Notes on a minibinder for an ArsR-type helix-turn-helix protein

The target, an HTH ArsR-type domain-containing protein from unclassified Flavobacteriales: MINKDNRITQTASLLKAIGHPIRVDIILCLSQNRNMTVTELCNTLDVPQPILSLHLGVLRKLNVLAVKKSGKRSIYSVLDISVKQIINIIYHTRISN

The starting design, an 85-residue minibinder: DDSFIADFEVELGDDTITFKTARLEYDEEYEMYYIMWELSEDSEDLDFTVEIVSKTKLGDNEYEVELEIDDGEDETTVTVIFVKD

Folding the sequences together gives this model.
């Protein structure tokens, strides 16, 4: 039977969107460093700004992250606490191969 | 034959961002298109994000790309023609 609960579809879409290696890495990084600029994220994750920019945009539009301008800097933080908690739980229960 | 390029300026709030070189590229590992760029020196201290909103092939050697640029306070959309390098 087709699922009629829109929250199931919304949840699946959110999980699919955050299920990218770079996006998981961003969420984990911001979990440990509450507020970071785009430049700080680029340096910490060793990701070029253009690539990071794409992933930050996806997460911001999903309301997973928030952004605030301070001078010429854009500062990112985690907005969706549930996503932060889920990603941290899953990550810290994995066994490295 | 593996890159499409452009140069352009965009106004974002009170700032002017000058893209000296912008290159449309495909990341095979993450299976997504993205823009790589180099900014003019006057723009190098700006933080912002760029998202591809749409990408339309106009012909053999041109893409029309709609970009959203956001710095956390202001947001703008610009349409840029990328031409095969």
């Amino acid at each position: 039977m087709i699922n009629k609960d829109n929250r199931i579809t919304q949840t699946a879409s959110l999980l699919k969107a955050i299920g990218h290696p770079i996006r998981v890495d961003i969420i984990l990084c911001l979990s440990q460093n509450r507020n970071m600029t785009v430049t700080e994220l680029c340096n910490t994750l060793d990701v070029p700004q253009p690539i990071l920019s794409l992933h930050l945009g996806v997460l911001r539009k999903l309301n997973v992250l928030a952004v605030k301008k301070s001078g010429k800097r854009s500062i990112y933080s985690v907005l969706d606490i549930s996503v932060k908690q889920i990603i941290n739980i899953i990550y810290h229960t994995r066994i490295s191969n | 034959d593996d890159s499409f390029i452009a140069d352009f300026e965009v106004e974002l709030g009170d700032d002017t961002i000058t893209f000296k070189t912008a290159r449309l590229e495909y990341d095979e590992e993450y299976e997504m298109y993205y823009i790589m760029w180099e900014l003019s020196e006057d723009s190098e201290d700006l933080d912002f994000t760029v998202e591809i909103v749409s990408k339309t092939k106009l012909g053999d050697n041109e893409y029309e790309v709609e970009l959203e640029i956001d710095d956390g306070e202001d947001e703008t959309t610009v349409t840029v023609i990328f031409v095969k390098d």

The site had two parts. One was a helical face of the target running from Gln49 through Pro50, Ser53 and Leu54 to Arg60 and Lys61, with His20 nearby. The other was a positively charged stretch of strand and loop carrying Lys69, Lys72, Arg73 and Ser74, beside Val38 and Thr39. All structures and outcomes here were computed, with each mutation judged by its predicted interface and nothing measured. Each candidate was compared with its parent, the best design up to that point.

The first candidate had glutamate in place of Asp45, a binder loop residue that lay against target Lys72, formed a salt bridge with it, and hydrogen-bonded through its backbone to Arg73. Predicted binding was essentially unchanged, and the parent stayed. Glu45 only grazed Lys72, which paired with binder Asp15 instead. Either the original bridge mattered little or the new one made up for it.

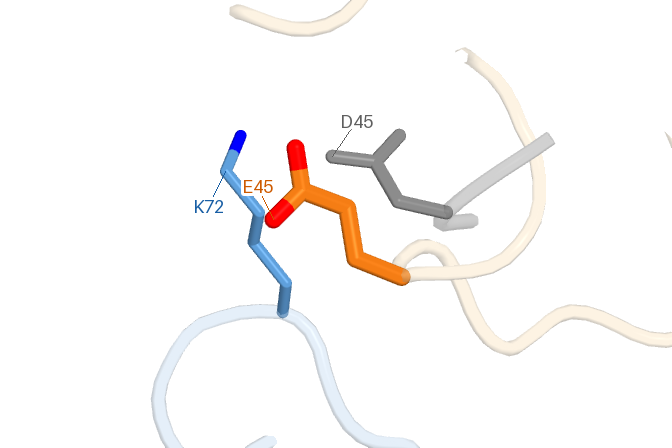
Glutamate in place of binder Asp45 near target Lys72, with the old side chain in gray, the new one in orange and the target in blue. Dashes in these pictures mark polar contacts in a single prediction; only those that persist from model to model count as bonds in the text.

Next came valine in place of Asp47. This loop aspartate nestled against target Val38, Arg73 and Ser74 and made hydrogen bonds with Thr39, Ser74 and the backbone of Lys72. The candidate ranked worse and was dropped. It could not be placed on the target with confidence, so there were no new contacts to read. Valine's side chain cannot accept hydrogen bonds, which probably made it a poor match for this polar niche.

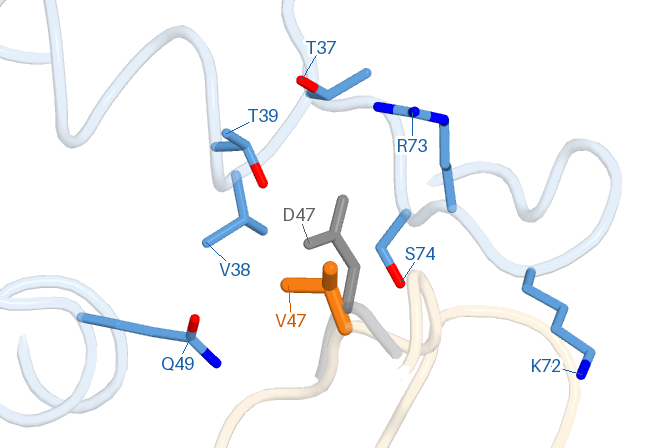
Valine in place of binder Asp47, with target Val38, Thr39, Lys72, Arg73 and Ser74.

Glutamate in place of Asp15 lengthened a binder strand residue that formed a salt bridge with target Lys69. The calculation had no real preference, and aspartate was kept. Glu15 made only glancing contact with Lys69 and Lys72, suggesting that the bridge had contributed little, as is common for charge pairs exposed to water.

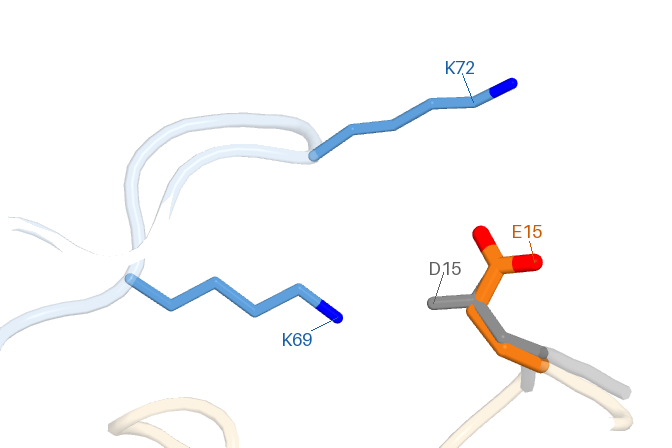
Glutamate in place of binder Asp15, with target Lys69 and Lys72.

Leucine was then tried in place of Trp37, a strand residue that rested on target Gln49 and Pro50. Predicted binding was far weaker, and the mutation was discarded. No reliable arrangement of the complex emerged. A broad, flat indole is well suited to covering a proline ring, and the smaller, branched leucine presumably could not supply that surface.

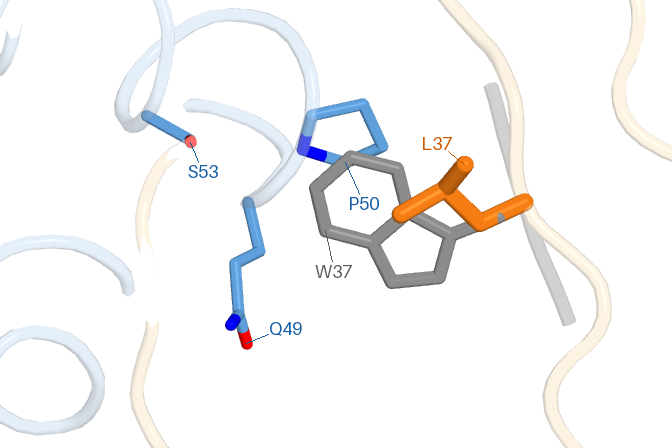
Leucine in place of binder Trp37, with target Gln49, Pro50 and Ser53.

Aspartate in place of Glu68 shortened a strand side chain that was paired with target Lys61 in a salt bridge. This candidate ranked about level with the parent and did not replace it. Asp68 scarcely reached the lysine. Binder Glu51 also bridged to Lys61 in the parent, which may have made Glu68 dispensable.

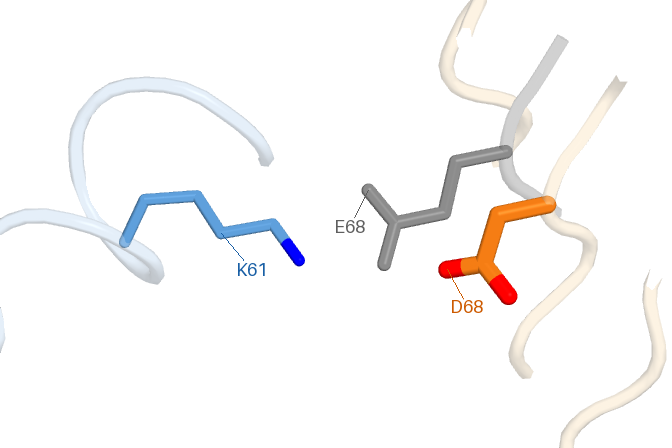
Aspartate in place of binder Glu68, with target Lys61.

Another candidate carried serine in place of Phe48, a loop residue that engaged the target only through a hydrogen bond from its backbone to Gln49. It was disfavored by the calculation and set aside. Its position on the target was uncertain, and the parent's contacts did not explain the result, since serine has the same backbone. The ring may have helped hold the binder's own loop in shape.

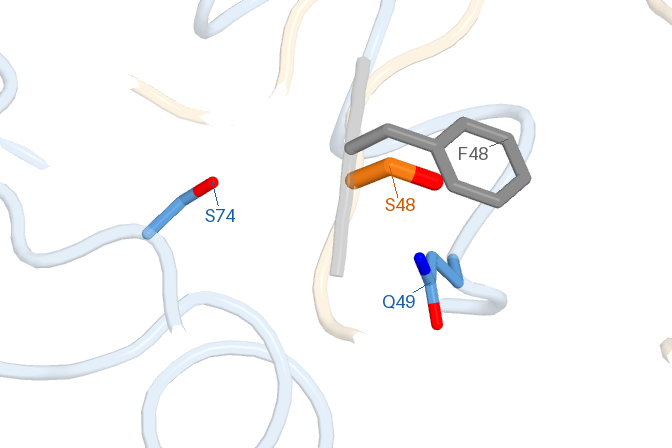
Serine in place of binder Phe48, with target Gln49 and Ser74.

Aspartate in place of Met36 put a charge on a strand position that had leaned on target Pro50. The ranking hardly moved, so methionine remained. Asp36 kept no consistent contact with the target, while binder Tyr34 picked up a contact with Pro50 and perhaps covered for the loss.

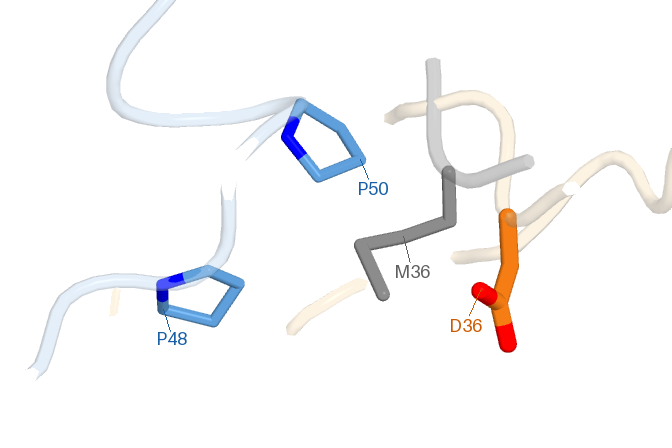
Aspartate in place of binder Met36, with target Pro48 and Pro50.

The next mutation was phenylalanine in place of Asp70, a strand residue that lay against target Arg60 and formed a salt bridge with it. Predicted binding was stronger, and this candidate became the parent. Phe70 stayed against Arg60 and also reached target Val67. An aromatic ring can lie along an arginine while covering a neighboring nonpolar side chain, and that packing was apparently worth more than the charge pair.

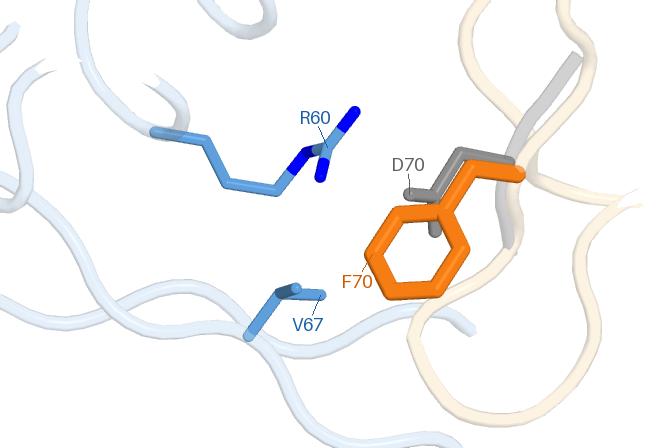
Phenylalanine in place of binder Asp70, with target Arg60 and Val67.

On the Phe70 parent, leucine went in place of Met32, a strand residue in contact with target Leu54. The result ranked worse and was not kept. Leu32 merely brushed target Leu54 and Val58. Elsewhere, binder Glu29 gained a hydrogen bond to target His20, and binder Trp37 lost its contact with target Gln49. Leucine is shorter and less flexible than methionine, so the likely problem was reach or shape.

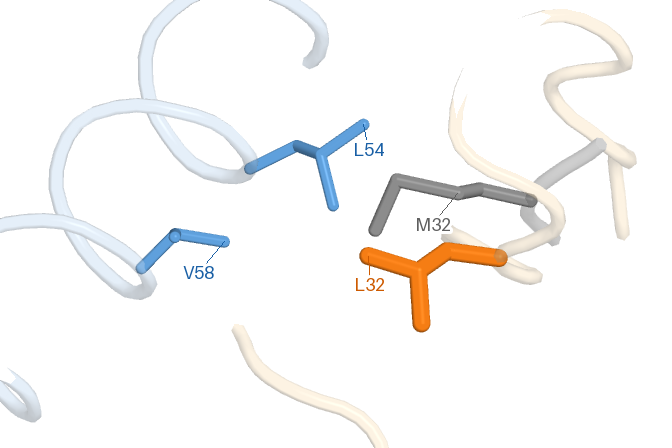
Leucine in place of binder Met32, with target Leu54 and Val58.

Glutamate in place of Asp47 followed. In this parent the aspartate hydrogen-bonded to target Thr39 and the backbones of Val38, Lys72 and Ser74, sat against Val38, Arg73 and Ser74, and formed a salt bridge with Arg73. The calculation favored the mutation, which was carried forward alongside Phe70. Glu47 preserved the hydrogen bonds and added a bond to the backbone of Thr39, although the Arg73 bridge and the packing against Ser74 were absent from this model. The extra methylene probably seated the carboxylate better at the start of the target helix, where exposed backbone NH groups welcome a negative charge.

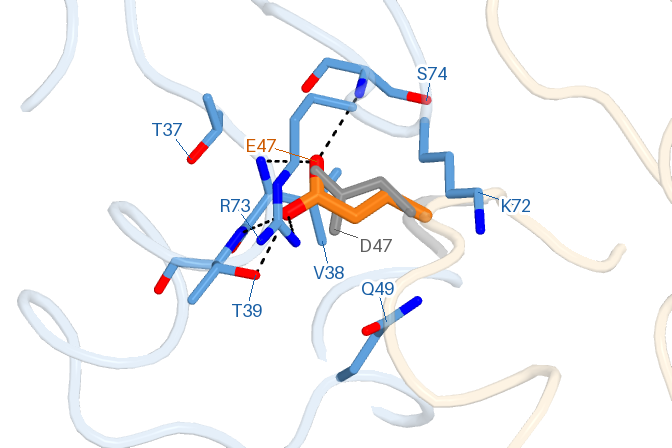
Glutamate in place of binder Asp47, with target Val38, Thr39, Lys72, Arg73 and Ser74.

One position earlier in the loop, tyrosine was put in place of Leu46, which rested against target Lys72. Predicted binding weakened, and leucine was retained. Tyr46 touched the same lysine, so the contacts offered no explanation. The larger ring may have fitted the loop less comfortably.

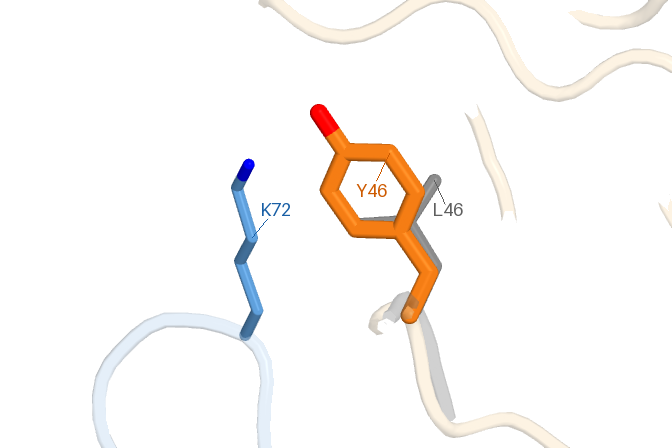
Tyrosine in place of binder Leu46, with target Lys72.

Lysine in place of Glu47 reversed the charge of the residue that hydrogen-bonded to target Val38, Thr39, Lys72 and Ser74. This candidate ranked far worse and was rejected. Lys47 still touched Val38 and bonded through its backbone to Ser74, but the rest of the network was gone, and it reached to target Gln49 for a hydrogen bond instead. Binder Asp45 also lost its bridge to Lys72, while binder Tyr30 gained contact with target Pro21. The likely cause was that an ammonium group cannot accept hydrogen bonds and is repelled by nearby basic residues.

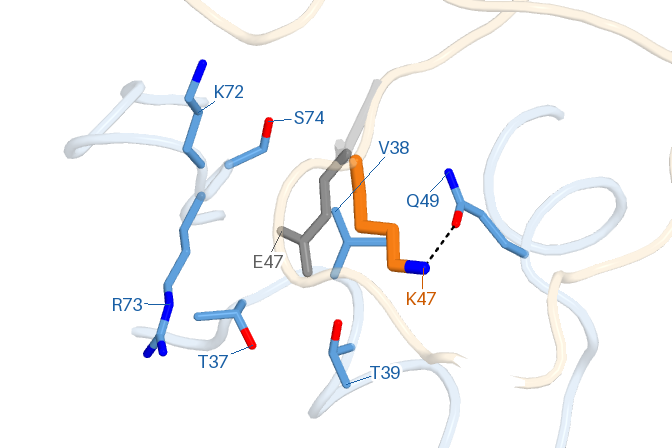
Lysine in place of binder Glu47, with target Val38, Thr39, Gln49, Lys72, Arg73 and Ser74.

Glutamate in place of Leu46 set an acid where the leucine had lain against target Lys72. The mutation was disfavored, leaving the parent as it was. Glu46 touched the lysine without forming a salt bridge, and binder Asp45 lost both its packing and its bridge there. A similar loss had been harmless with Glu45, so removing leucine's nonpolar side chain may have mattered more.

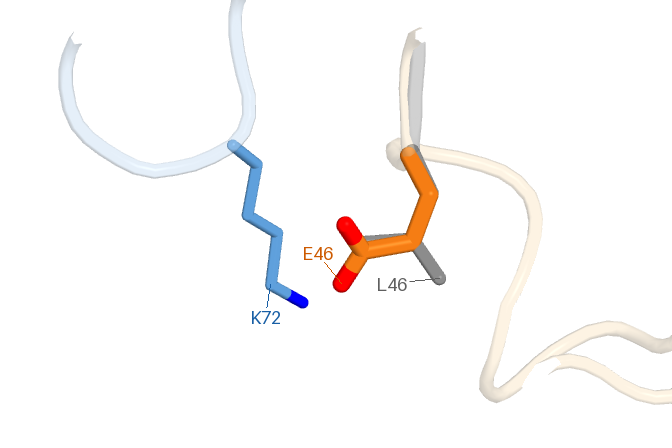
Glutamate in place of binder Leu46, with target Lys72.

Arginine was next put in place of Glu47, again altering the residue bonded into the niche of target Val38, Thr39 and Ser74. Computed binding was much weaker, and glutamate stayed. Arg47 kept only the hydrogen bond from its backbone to Ser74, and binder Asp45 came away from target Lys72. Together with the valine and lysine results, this pointed to a preference for a negatively charged hydrogen-bond acceptor.

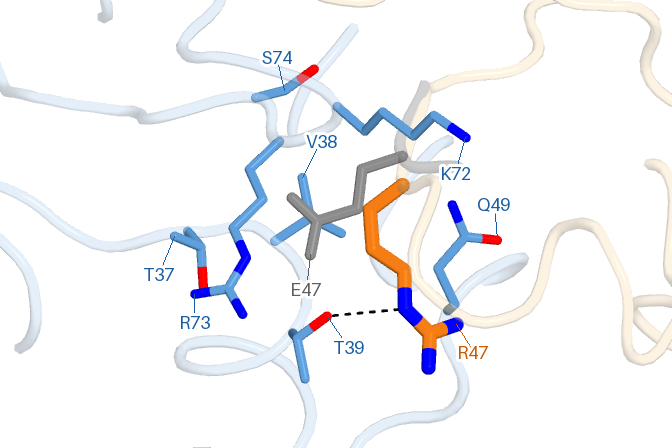
Arginine in place of binder Glu47, with target Val38, Thr39, Lys72, Arg73 and Ser74.

Tyrosine in place of Met32 changed the strand residue lying on target Leu54. The candidate ranked better and became the parent, now carrying Tyr32, Glu47 and Phe70. Tyr32 held the contact with Leu54, and nearby binder Tyr30 gained one with target Pro21. The long, flat ring plausibly covered Leu54 better than methionine did, whereas leucine had fallen short, and it may also have helped settle the adjoining loop.

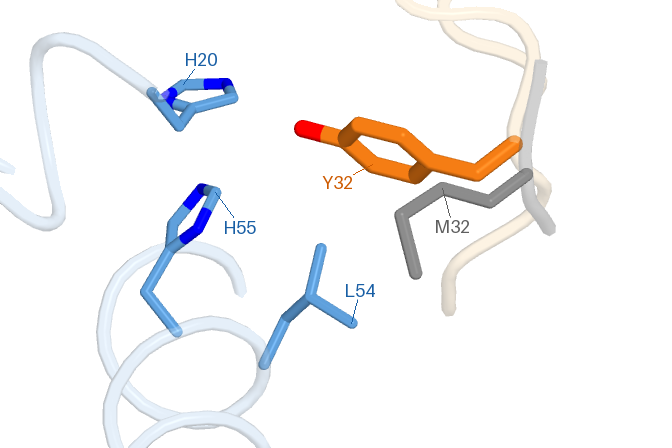
Tyrosine in place of binder Met32, with target His20, Leu54 and His55.

Leucine in place of Trp37 was repeated on this parent, where the tryptophan covered target Gln49, Pro50 and Ser53. The calculation strongly disfavored it, and tryptophan remained. Leu37 made only faint contact with Pro50. Binder Tyr32 gained packing and a hydrogen bond with target His55, but binder Met36 lost contact with target Ile51, and binder Asp74 lost a salt bridge with target Lys69. Large losses on two different parents suggested that the indole's broad surface was central to the interface.

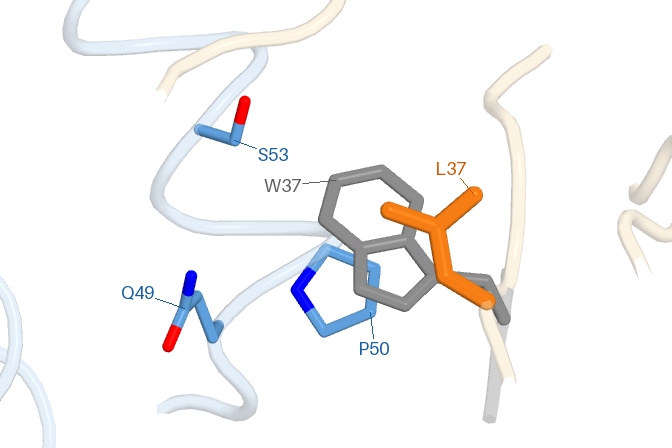
Leucine in place of binder Trp37, with target Gln49, Pro50 and Ser53.

Glutamate in place of Leu46, the leucine lying against target Lys72, was also tried on the Tyr32 parent. Predicted binding fell sharply, and the mutation was not adopted. This time Glu46 both touched Lys72 and formed a salt bridge with it, while binder Asp15 lost its bridge to target Lys69. That bridge had seemed expendable earlier, so the contacts did not account for the size of the drop. A role for leucine in shaping the loop would fit both the tyrosine and the glutamate results.

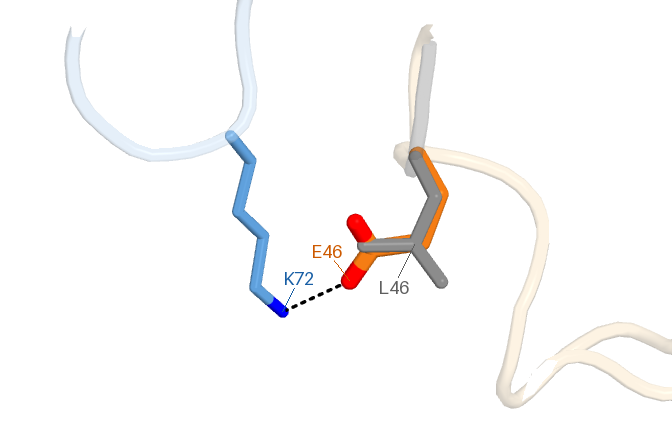
Glutamate in place of binder Leu46, with target Lys72.

Serine in place of Glu73 trimmed a binder loop residue that leaned on target Lys69 without a salt bridge. There was no appreciable change in ranking, and the parent was kept. Ser73 maintained the contact, which suggested that neither the length nor the charge of glutamate was needed.

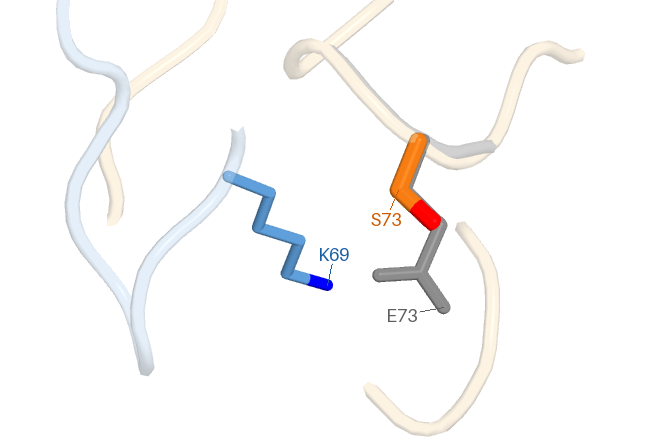
Serine in place of binder Glu73, with target Lys69.

The best design overall had tyrosine in place of Met32, glutamate in place of Asp47 and phenylalanine in place of Asp70. It ranked far better than the starting design, and its interface was predicted with confidence. In that model, binder Glu47 also showed a salt bridge with target Arg73.

The final sequence: DDSFIADFEVELGDDTITFKTARLEYDEEYEYYYIMWELSEDSEDLEFTVEIVSKTKLGDNEYEVELEIFDGEDETTVTVIFVKD

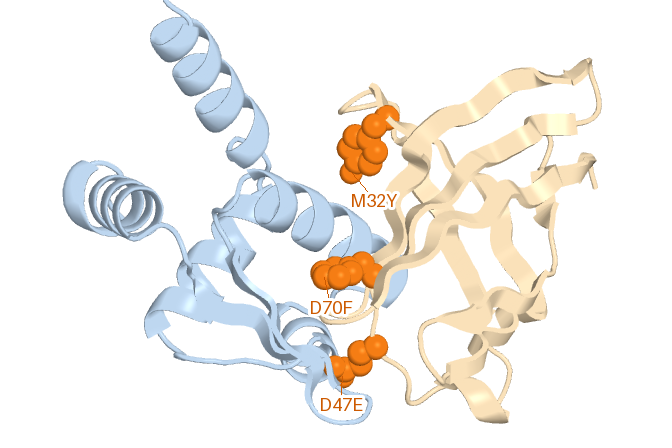
The whole final complex, with the target in pale blue, the binder in pale orange and the side chains that differ from the start as orange spheres.

Against this target, the predictions favored a binder with an acidic anchor and broad aromatic packing. The anchor was binder position 47, where a carboxylate hydrogen-bonded to target Val38, Thr39 and Ser74, and glutamate did better than aspartate. Its neighbors Leu46 and Phe48 were best left in place, possibly because they supported the loop. Along the helical face, the calculation favored tryptophan at binder position 37 over target Gln49, Pro50 and Ser53, tyrosine at 32 on Leu54, and phenylalanine at 70 between Arg60 and Val67.

The predictions argued most strongly against a positive charge at binder position 47, leucine at 37 and glutamate at 46. They also disfavored valine at 47, tyrosine at 46, serine at 48 and leucine at 32. Positions 15, 36, 45, 68 and 73 each tolerated the one mutation tried there. Despite the target's many basic residues, individual salt bridges to its lysines appeared to add little to predicted binding, which depended more on a well-seated carboxylate and on nonpolar side chains of suitable size and shape.